Designing a minibinder against a Corynebacterium pentapeptide repeat protein

The target is a pentapeptide repeat-containing protein from Corynebacterium, or possibly one domain of it. The site is a stretch of loops near its N-terminus, mixing prolines, leucines and aromatics with polar residues.

Target sequence: MFTPDTPTTNSSTDKPDPSIPELPFKDFDLKEQNLSGLWLNCANFSGANLEGADLSNAVLIKAKFNGANLKNADLRYANLELAQLGGADLRNADLREANLLGTPTDLSTFENANLQGTILPEDNLALTQQQKQHLQDLGAIFAKKEDTEP

Starting binder, 74 residues: MSEALKKYKEILAKIEAKNAGVSPDNKYYKELLEFAEELLEFFESGEVSEEELDEYLTNFENGIIDLFDKLAKQ

Folding the sequences together gives this model.
């Protein structure tokens, strides 16, 4: 099967520009560190150890957590819009009230995470209807960015 | 010189001062300085606006430098 870089590239005026520089936390040991409330947009936490870290209320739009250890991390009220969580270990992480709109996810991303009030993208193609219902039973809310406009 | 470039130089000086206080080749400060240099390159190429540069620099002041200082002293 193919891996399309962009599902359709017809004359779109989109600007999927990955050129924004990334704050450099790749492979960092941030275990139990307090990062609460920080503005961490576009931060690169790939491979970082964030076990038990406090990321509550952090602004993490477009942050990368690929392969990161987020076990027991506090992500309550964090803004993870457009973040990347592939391969991240979120076991026992607290994602209550976190915003994950536009964040590519699959079911394995959230094993044993606390999802009460977590906002997940409704248009996630990686989840079946049954999987979405399971996450909703855990308290997650599926939404679109357009549905949140007044 | 733009206000954002002034601020950039001030932030660099702050990072360099903290690095000198611990170890001249501390890996955490090395990574942060390399990011700051990359940020400037993106700004000079037009890929990062002056407004975006200011936002990154404000984030440095609001906690990022202190976090790196804490990590460097562990």
């Amino acid at each position: 099967m193919f891996t399309p870089d962009t599902p359709t590239t017809n004359s779109s005026t989109d600007k999927p520009d990955p050129s924004i520089p990334e704050l450099p936390f790749k492979d960092f040991d941030l275990k139990e560190q307090n990062l609460s409330g920080l503005w961490l947009n576009c931060a690169n936490f790939s491979g970082a150890n964030l076990e038990g870290a406090d990321l509550s209320n952090a602004v993490l739009i477009k942050a990368k957590f690929n392969g990161a250890n987020l076990k027991n991390a506090d992500l309550r009220y964090a803004n993870l819009e457009l973040a990347q969580l592939g391969g991240a270990d979120l076991r026992n992480a607290d994602l209550r009230e976190a915003n994950l709109l536009g964040t590519p996810t699959d079911l394995s991303t959230f094993e044993n995470a606390n999802l009460q009030g977590t906002i997940l993208p409704e248009d996630n193609l990686a989840l079946t209807q049954q999987q979405k219902q399971h996450l909703q039973d855990l308290g997650a809310i599926f939404a679109k960015k357009e549905d949140t406009e007044p | 010189m733009s206000e954002a470039l002034k601020k950039y130089k001030e932030i660099l000086a702050k990072i360099e001062a903290k690095n000198a206080g611990v170890s001249p080749d501390n890996k955490y400060y090395k990574e942060l300085l390399e990011f700051a240099e990359e940020l400037l390159e993106f700004f000079e190429s037009g890929e990062v606006s002056e407004e975006e540069l200011d936002e990154y620099l404000t984030n440095f002041e609001n906690g990022i430098i202190d976090l790196f200082d804490k990590l460097a002293k562990q």

All structures and binding outcomes here come from computation, with no experiment behind them. Initially, binder helix 2 lies along target Ser19 to Leu23, while helix 3 reaches target Phe25, Phe28, Leu30 and Trp39. Each step changes the parent sequence, meaning the best binder up to that point. Changed residues are always the binder's.

1. Asn59→Ser, in helix 3. The asparagine rests against target Trp39 and hydrogen-bonds to its backbone. Predicted binding is improved, and Ser59 is kept. Serine preserves both interactions, and binder Tyr56 gains a hydrogen bond to the backbone of target Asn41. The shorter side chain may let the helix settle closer.

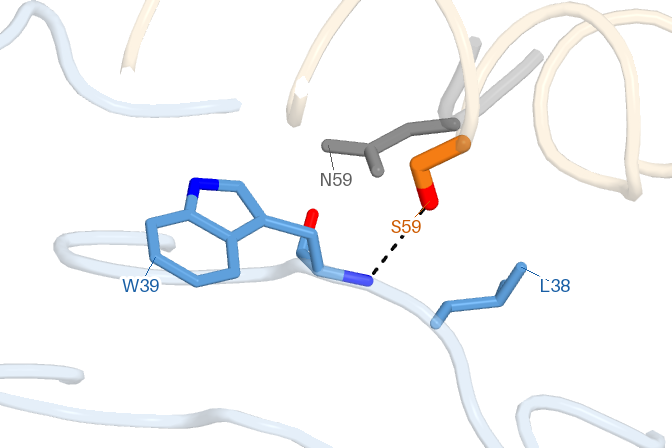
Asn59→Ser beside target Leu38 and Trp39, with the old side chain gray, the new one orange and target residues blue. In every panel, a dashed line is a polar contact in that particular model; the text counts only contacts that most of the models share.

2. Phe35→Trp in helix 2 and Val48→Phe in the following loop. Phe35 covers target Pro21, Glu22 and Leu23, while Val48 grazes Pro21. The modelled interface deteriorates, so both are dropped. Trp35 trades target Glu22 for Pro24 and hydrogen-bonds to the Pro21 backbone, Phe48 reaches target Ile20, and binder Lys70 loses its hydrogen bond to target Gln33. Either larger ring could be displacing the binder.

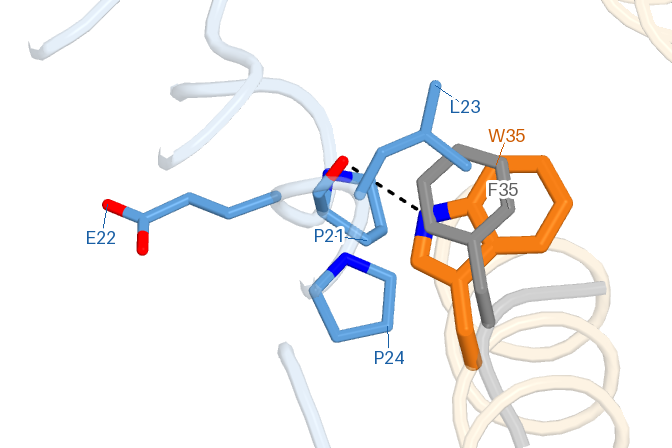
Phe35→Trp with target Pro21 through Pro24.

3. Phe35→Trp alone, again replacing the ring over target Pro21 to Leu23. This is predicted to impair binding, and Phe35 stays. The indole touches target Pro21, Leu23 and Pro24, without the hydrogen bond. Tryptophan is thus enough to cause a loss, probably because it is too bulky here.

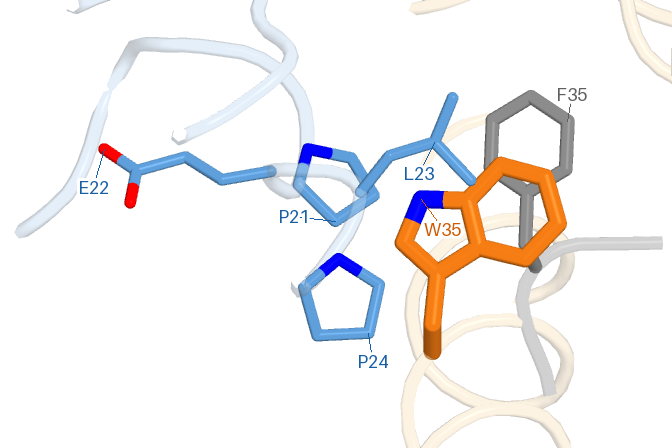
The single change Phe35→Trp against target Pro21 through Pro24.

4. Glu55→Arg, in helix 3, where the glutamate leans on target Trp39. The change is computed to be favorable and joins the parent sequence. Arginine touches the same tryptophan, so the contacts alone don't explain the gain. Plausibly a cation suits the electron-rich indole better than a carboxylate does.

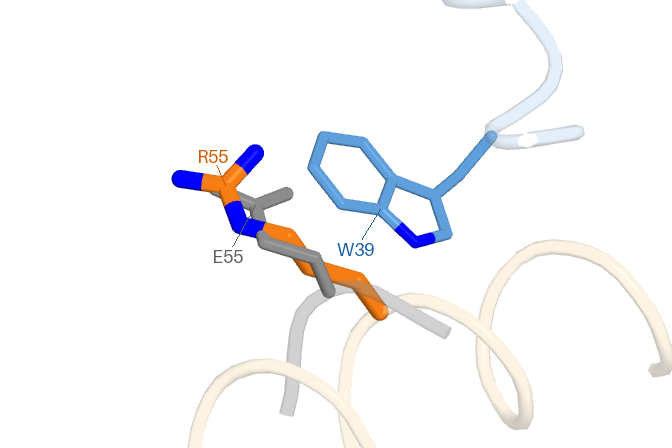
Glu55→Arg next to target Trp39.

5. Phe60→Tyr, at a helix 3 position contacting target Leu23. Predicted binding is reduced, and the change is discarded. Tyrosine only brushes the leucine, and its hydroxyl may be awkward to accommodate in nonpolar surroundings.

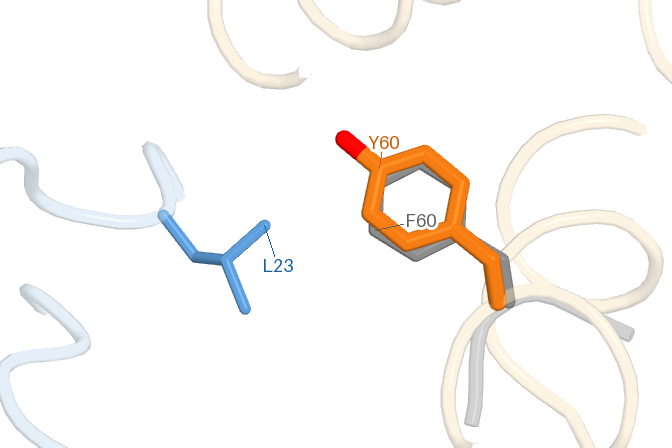
Phe60→Tyr near target Leu23.

6. Glu47→Arg and Arg55→His. Glu47, in the loop, skims target Ser19 and Ile20, and Arg55 lies against target Trp39. Predicted binding is essentially unchanged, so the parent sequence stands. Arg47 forms a salt bridge with target Asp17, and His55 still meets Trp39. An exposed salt bridge may be worth little, or the two changes may cancel.

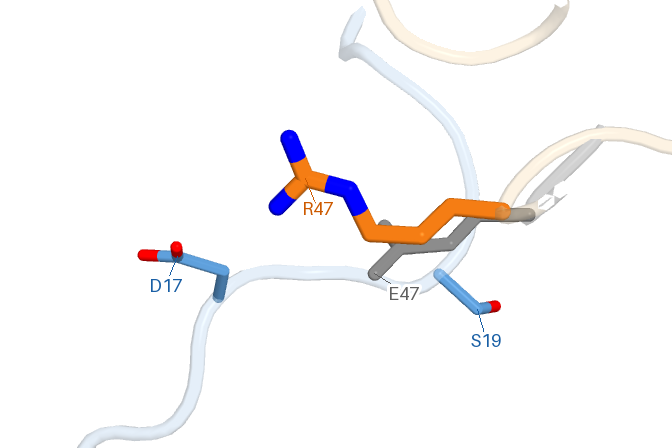
Glu47→Arg with target Asp17 and Ser19.

7. Phe68→Tyr and Lys70→Glu, late in helix 3. Phe68 touches target Pro24, Phe25 and Phe28, and Lys70 hydrogen-bonds to target Gln33. The pair is computed to be unfavorable and is rejected. Tyr68 retains only Phe25, and Glu70 has no lasting contact with the target. Either loss could account for the result.

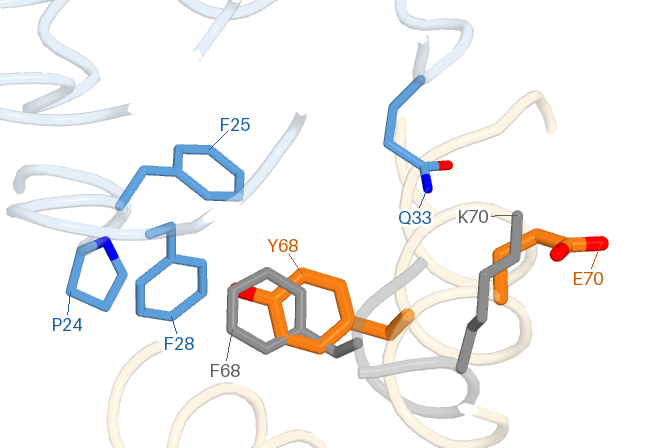
Phe68→Tyr and Lys70→Glu among target Pro24, Phe25, Phe28 and Gln33.

8. Glu31→Asp and Phe42→Asn, both in helix 2. Glu31 meets target Pro24, and Phe42 spans target Ser19 to Pro21. The modelled interface improves, and both carry forward. Asp31 keeps its contact, while Asn42 hydrogen-bonds to the Ser19 backbone. Binder Val48, Glu52 and Tyr56 pick up target Ser19, Ile20 and Leu40 respectively, though some contacts with target Leu23 and Pro24 disappear. An amide may suit exposed loop backbone better than a ring, but neither change is tested alone.

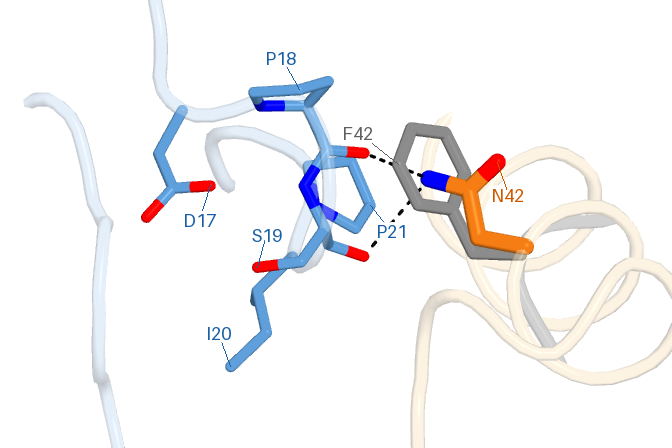
Phe42→Asn alongside target Asp17 through Pro21.

9. Phe68→Met, replacing a ring that now contacts target Phe25 and Phe28. Predicted binding holds level, and the parent sequence is retained. Methionine reaches both phenylalanines, suggesting that a flexible hydrophobic chain can do the same job. Elsewhere, the binder gains contacts with target Leu23 and loses some with Ser19 and Ile20.

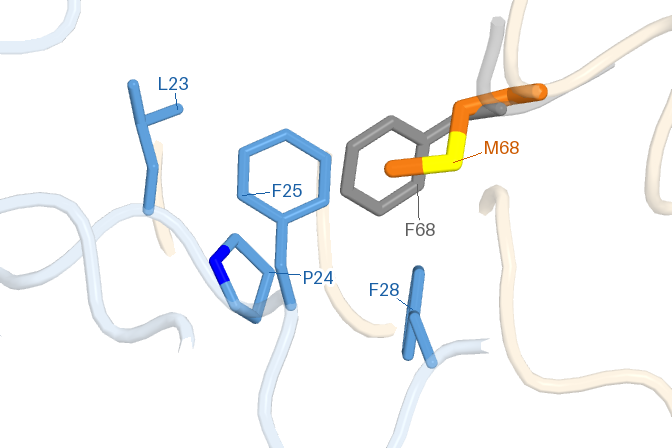
Phe68→Met with target Leu23 through Phe25 and Phe28.

10. Leu57→Ala together with Phe68→Met. Leu57, in helix 3, has no persistent target contact, while Phe68 sits against target Phe25 and Phe28. The combination is predicted to improve binding and is adopted. Met68 holds both partners, and Ala57 stays off the interface. Binder Phe60 regains target Leu23 as several other helix 3 contacts lapse. Since Met68 alone was neutral, Ala57 appears to make the difference, at least in this pairing, perhaps by altering how the helices fit together.

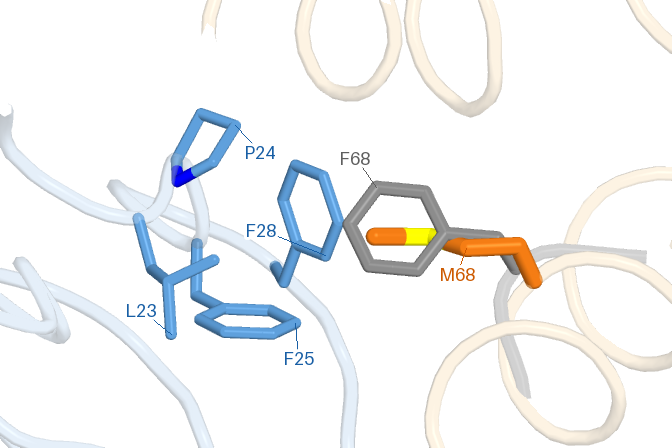
Phe68→Met, from the paired change, with target Leu23 through Phe25 and Phe28.

11. Phe60→Met and Asp66→Pro, in helix 3. Phe60 touches target Leu23, whereas Asp66 does not engage the target. Predicted binding is improved, and both enter the parent sequence. Neither new residue makes a stable target contact, but binder Ile64 now meets target Leu23 and Phe25, while binder Glu52 leaves target Ile20. Proline often bends a helix, and removing a ring frees space, so either might reposition Ile64.

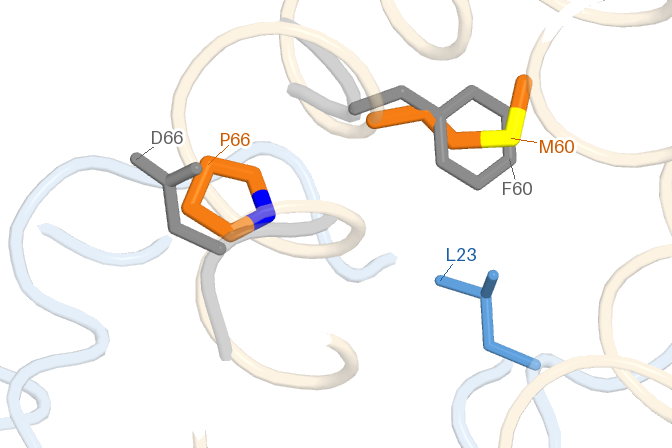
Phe60→Met and Asp66→Pro, shown with target Leu23.

12. Glu38→Ser, at a helix 2 position against target Pro21. The modelled interface is about as good as before, so Glu38 remains. Serine also touches the proline, implying that the glutamate's length and charge matter little.

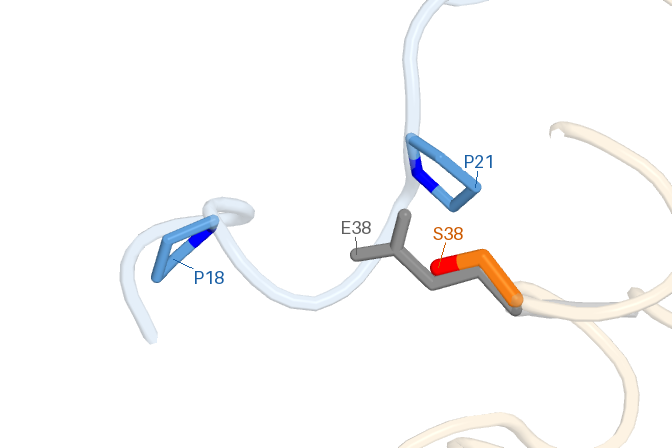
Glu38→Ser near target Pro18 and Pro21.

13. Leu39→Ile and Asn42→Gln, in helix 2. Leu39 contacts target Pro21, and Asn42 lies against target Ser19, bonding to its backbone. Predicted binding is reduced, and neither is kept. Ile39 still meets Pro21, and Gln42 preserves the hydrogen bond while leaning toward that proline. However, binder Val48 and Tyr56 lose target Ile20, and Tyr56 also loses Leu23. The longer amide or the altered branching may push the loop away.

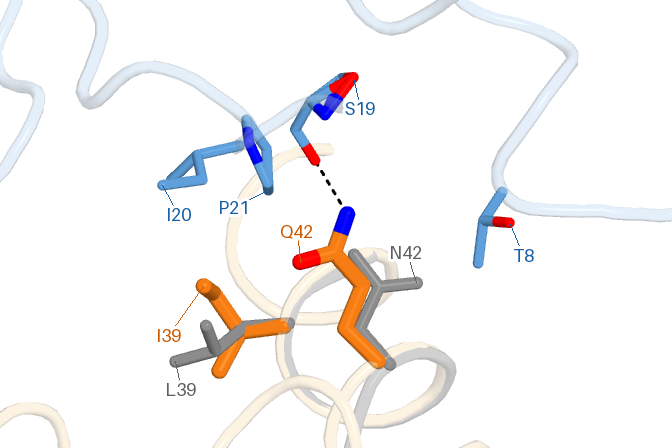
Asn42→Gln and Leu39→Ile with target Thr8 and Ser19 through Pro21, the old binder superimposed on the new pose.

14. Phe35→Met, at the ring covering target Pro21, Glu22 and Leu23. There is no clear shift in predicted binding, and phenylalanine stays. Methionine keeps Pro21 and Leu23 but not Glu22. Taken with the tryptophan result, this suggests a need for moderate hydrophobic bulk, aromatic or not.

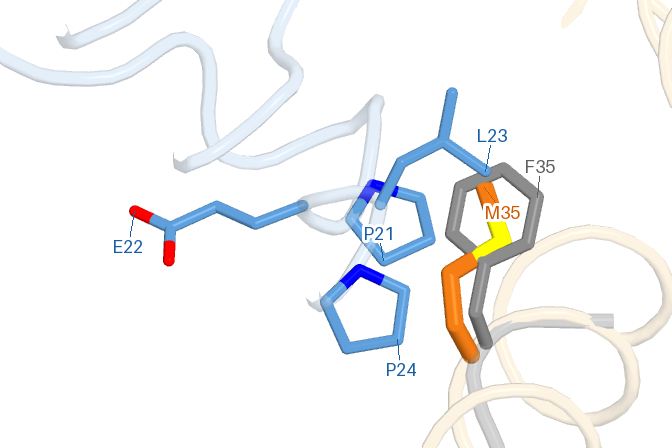
Phe35→Met over target Pro21 through Pro24.

15. Glu38→Asp and Glu47→Lys. Glu38 touches target Pro21, and Glu47 makes only glancing contact with target Ser19. Predicted binding is unchanged, leaving the parent sequence in place. Asp38 keeps the proline, Lys47 rests on Ser19, and binder Lys70 fits less closely against target Gln33. Both changed positions seem tolerant.

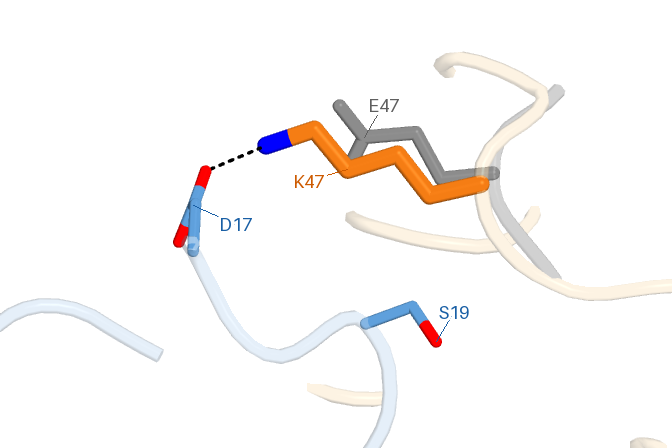
Glu47→Lys beside target Asp17 and Ser19.

16. Arg55→Val and Gly63→His, in helix 3. Arg55 contacts target Trp39, and Gly63 just reaches target Leu38. The modelled interface deteriorates sharply, and both are rejected. Val55 still touches Trp39 and His63 presses on Leu38, but binder Ser59 loses Trp39 entirely, hydrogen bond included, and binder Val48 loses target Ile20. Histidine may wedge the helix away where glycine left room, although losing arginine could also contribute.

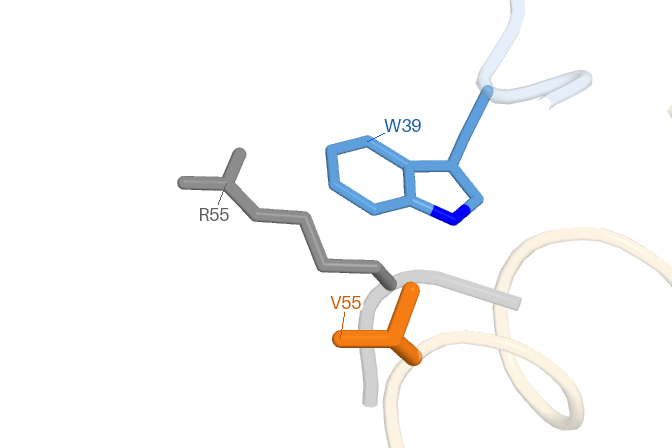
Arg55→Val next to target Trp39.

17. Leu67→Tyr, in helix 3, where leucine nestles against target Leu30 and Gln33. The change is computed to be strongly unfavorable, so Leu67 stays. Tyrosine keeps those partners, adds target Phe28 and hydrogen-bonds to the backbone of target Asp29, while binder Lys70 loses its close fit with Gln33. The added contacts don't explain the drop, but the ring may be too large for this spot.

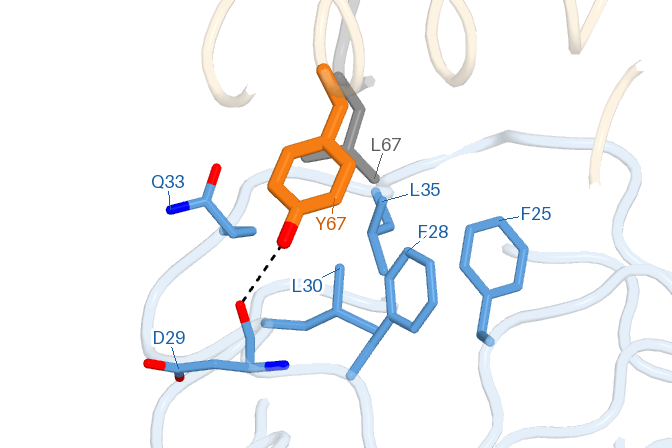
Leu67→Tyr amid target Phe25, Phe28, Asp29, Leu30, Gln33 and Leu35.

The best design overall comes from step 11 and carries Glu31→Asp, Phe42→Asn, Glu55→Arg, Leu57→Ala, Asn59→Ser, Phe60→Met, Asp66→Pro and Phe68→Met. Its predicted binding is far better than the starting binder's, and its interface is modelled with confidence.

Final sequence: MSEALKKYKEILAKIEAKNAGVSPDNKYYKDLLEFAEELLENFESGEVSEEELDRYATSMENGIIPLMDKLAKQ

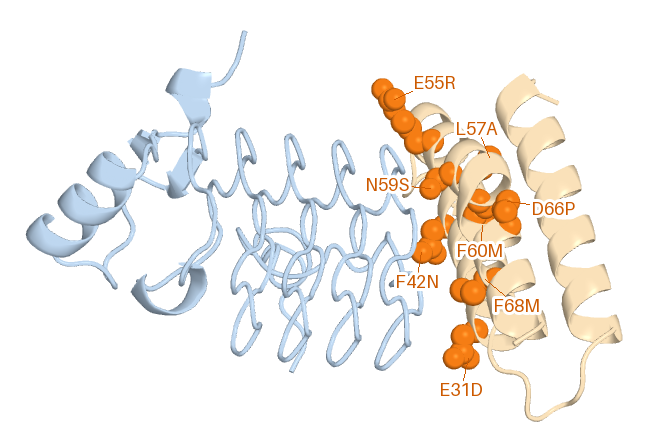
The final complex, with the target pale blue, the binder pale orange and side chains that differ from the start as orange spheres.

The predictions favor moderately sized hydrophobic side chains along target Pro21 to Leu30. Binder Phe35 (or methionine) and Leu39 cover the Pro21 region, Ile64 meets target Leu23 and Phe25, Met68 (or phenylalanine) and Leu71 meet target Phe28, and Leu67 fits target Leu30.

On either side, they favor short polar residues that bond to target backbone: binder Asn42 at target Ser19 and binder Ser59 at target Trp39. Binder Arg55 flanks that tryptophan, Tyr56 bonds to the backbone of target Asn41, and Lys70 bonds to target Gln33. Binder positions 38 and 47 accept varied polar residues.

Added bulk is the main thing the predictions disfavor: tryptophan at binder position 35, tyrosine at 60 and especially tyrosine at 67. The pairs Tyr68 with Glu70, Ile39 with Gln42, and above all Val55 with His63 also fare worse. A new hydrogen bond or salt bridge does not by itself improve predicted binding, so check whether the neighboring contacts survive it.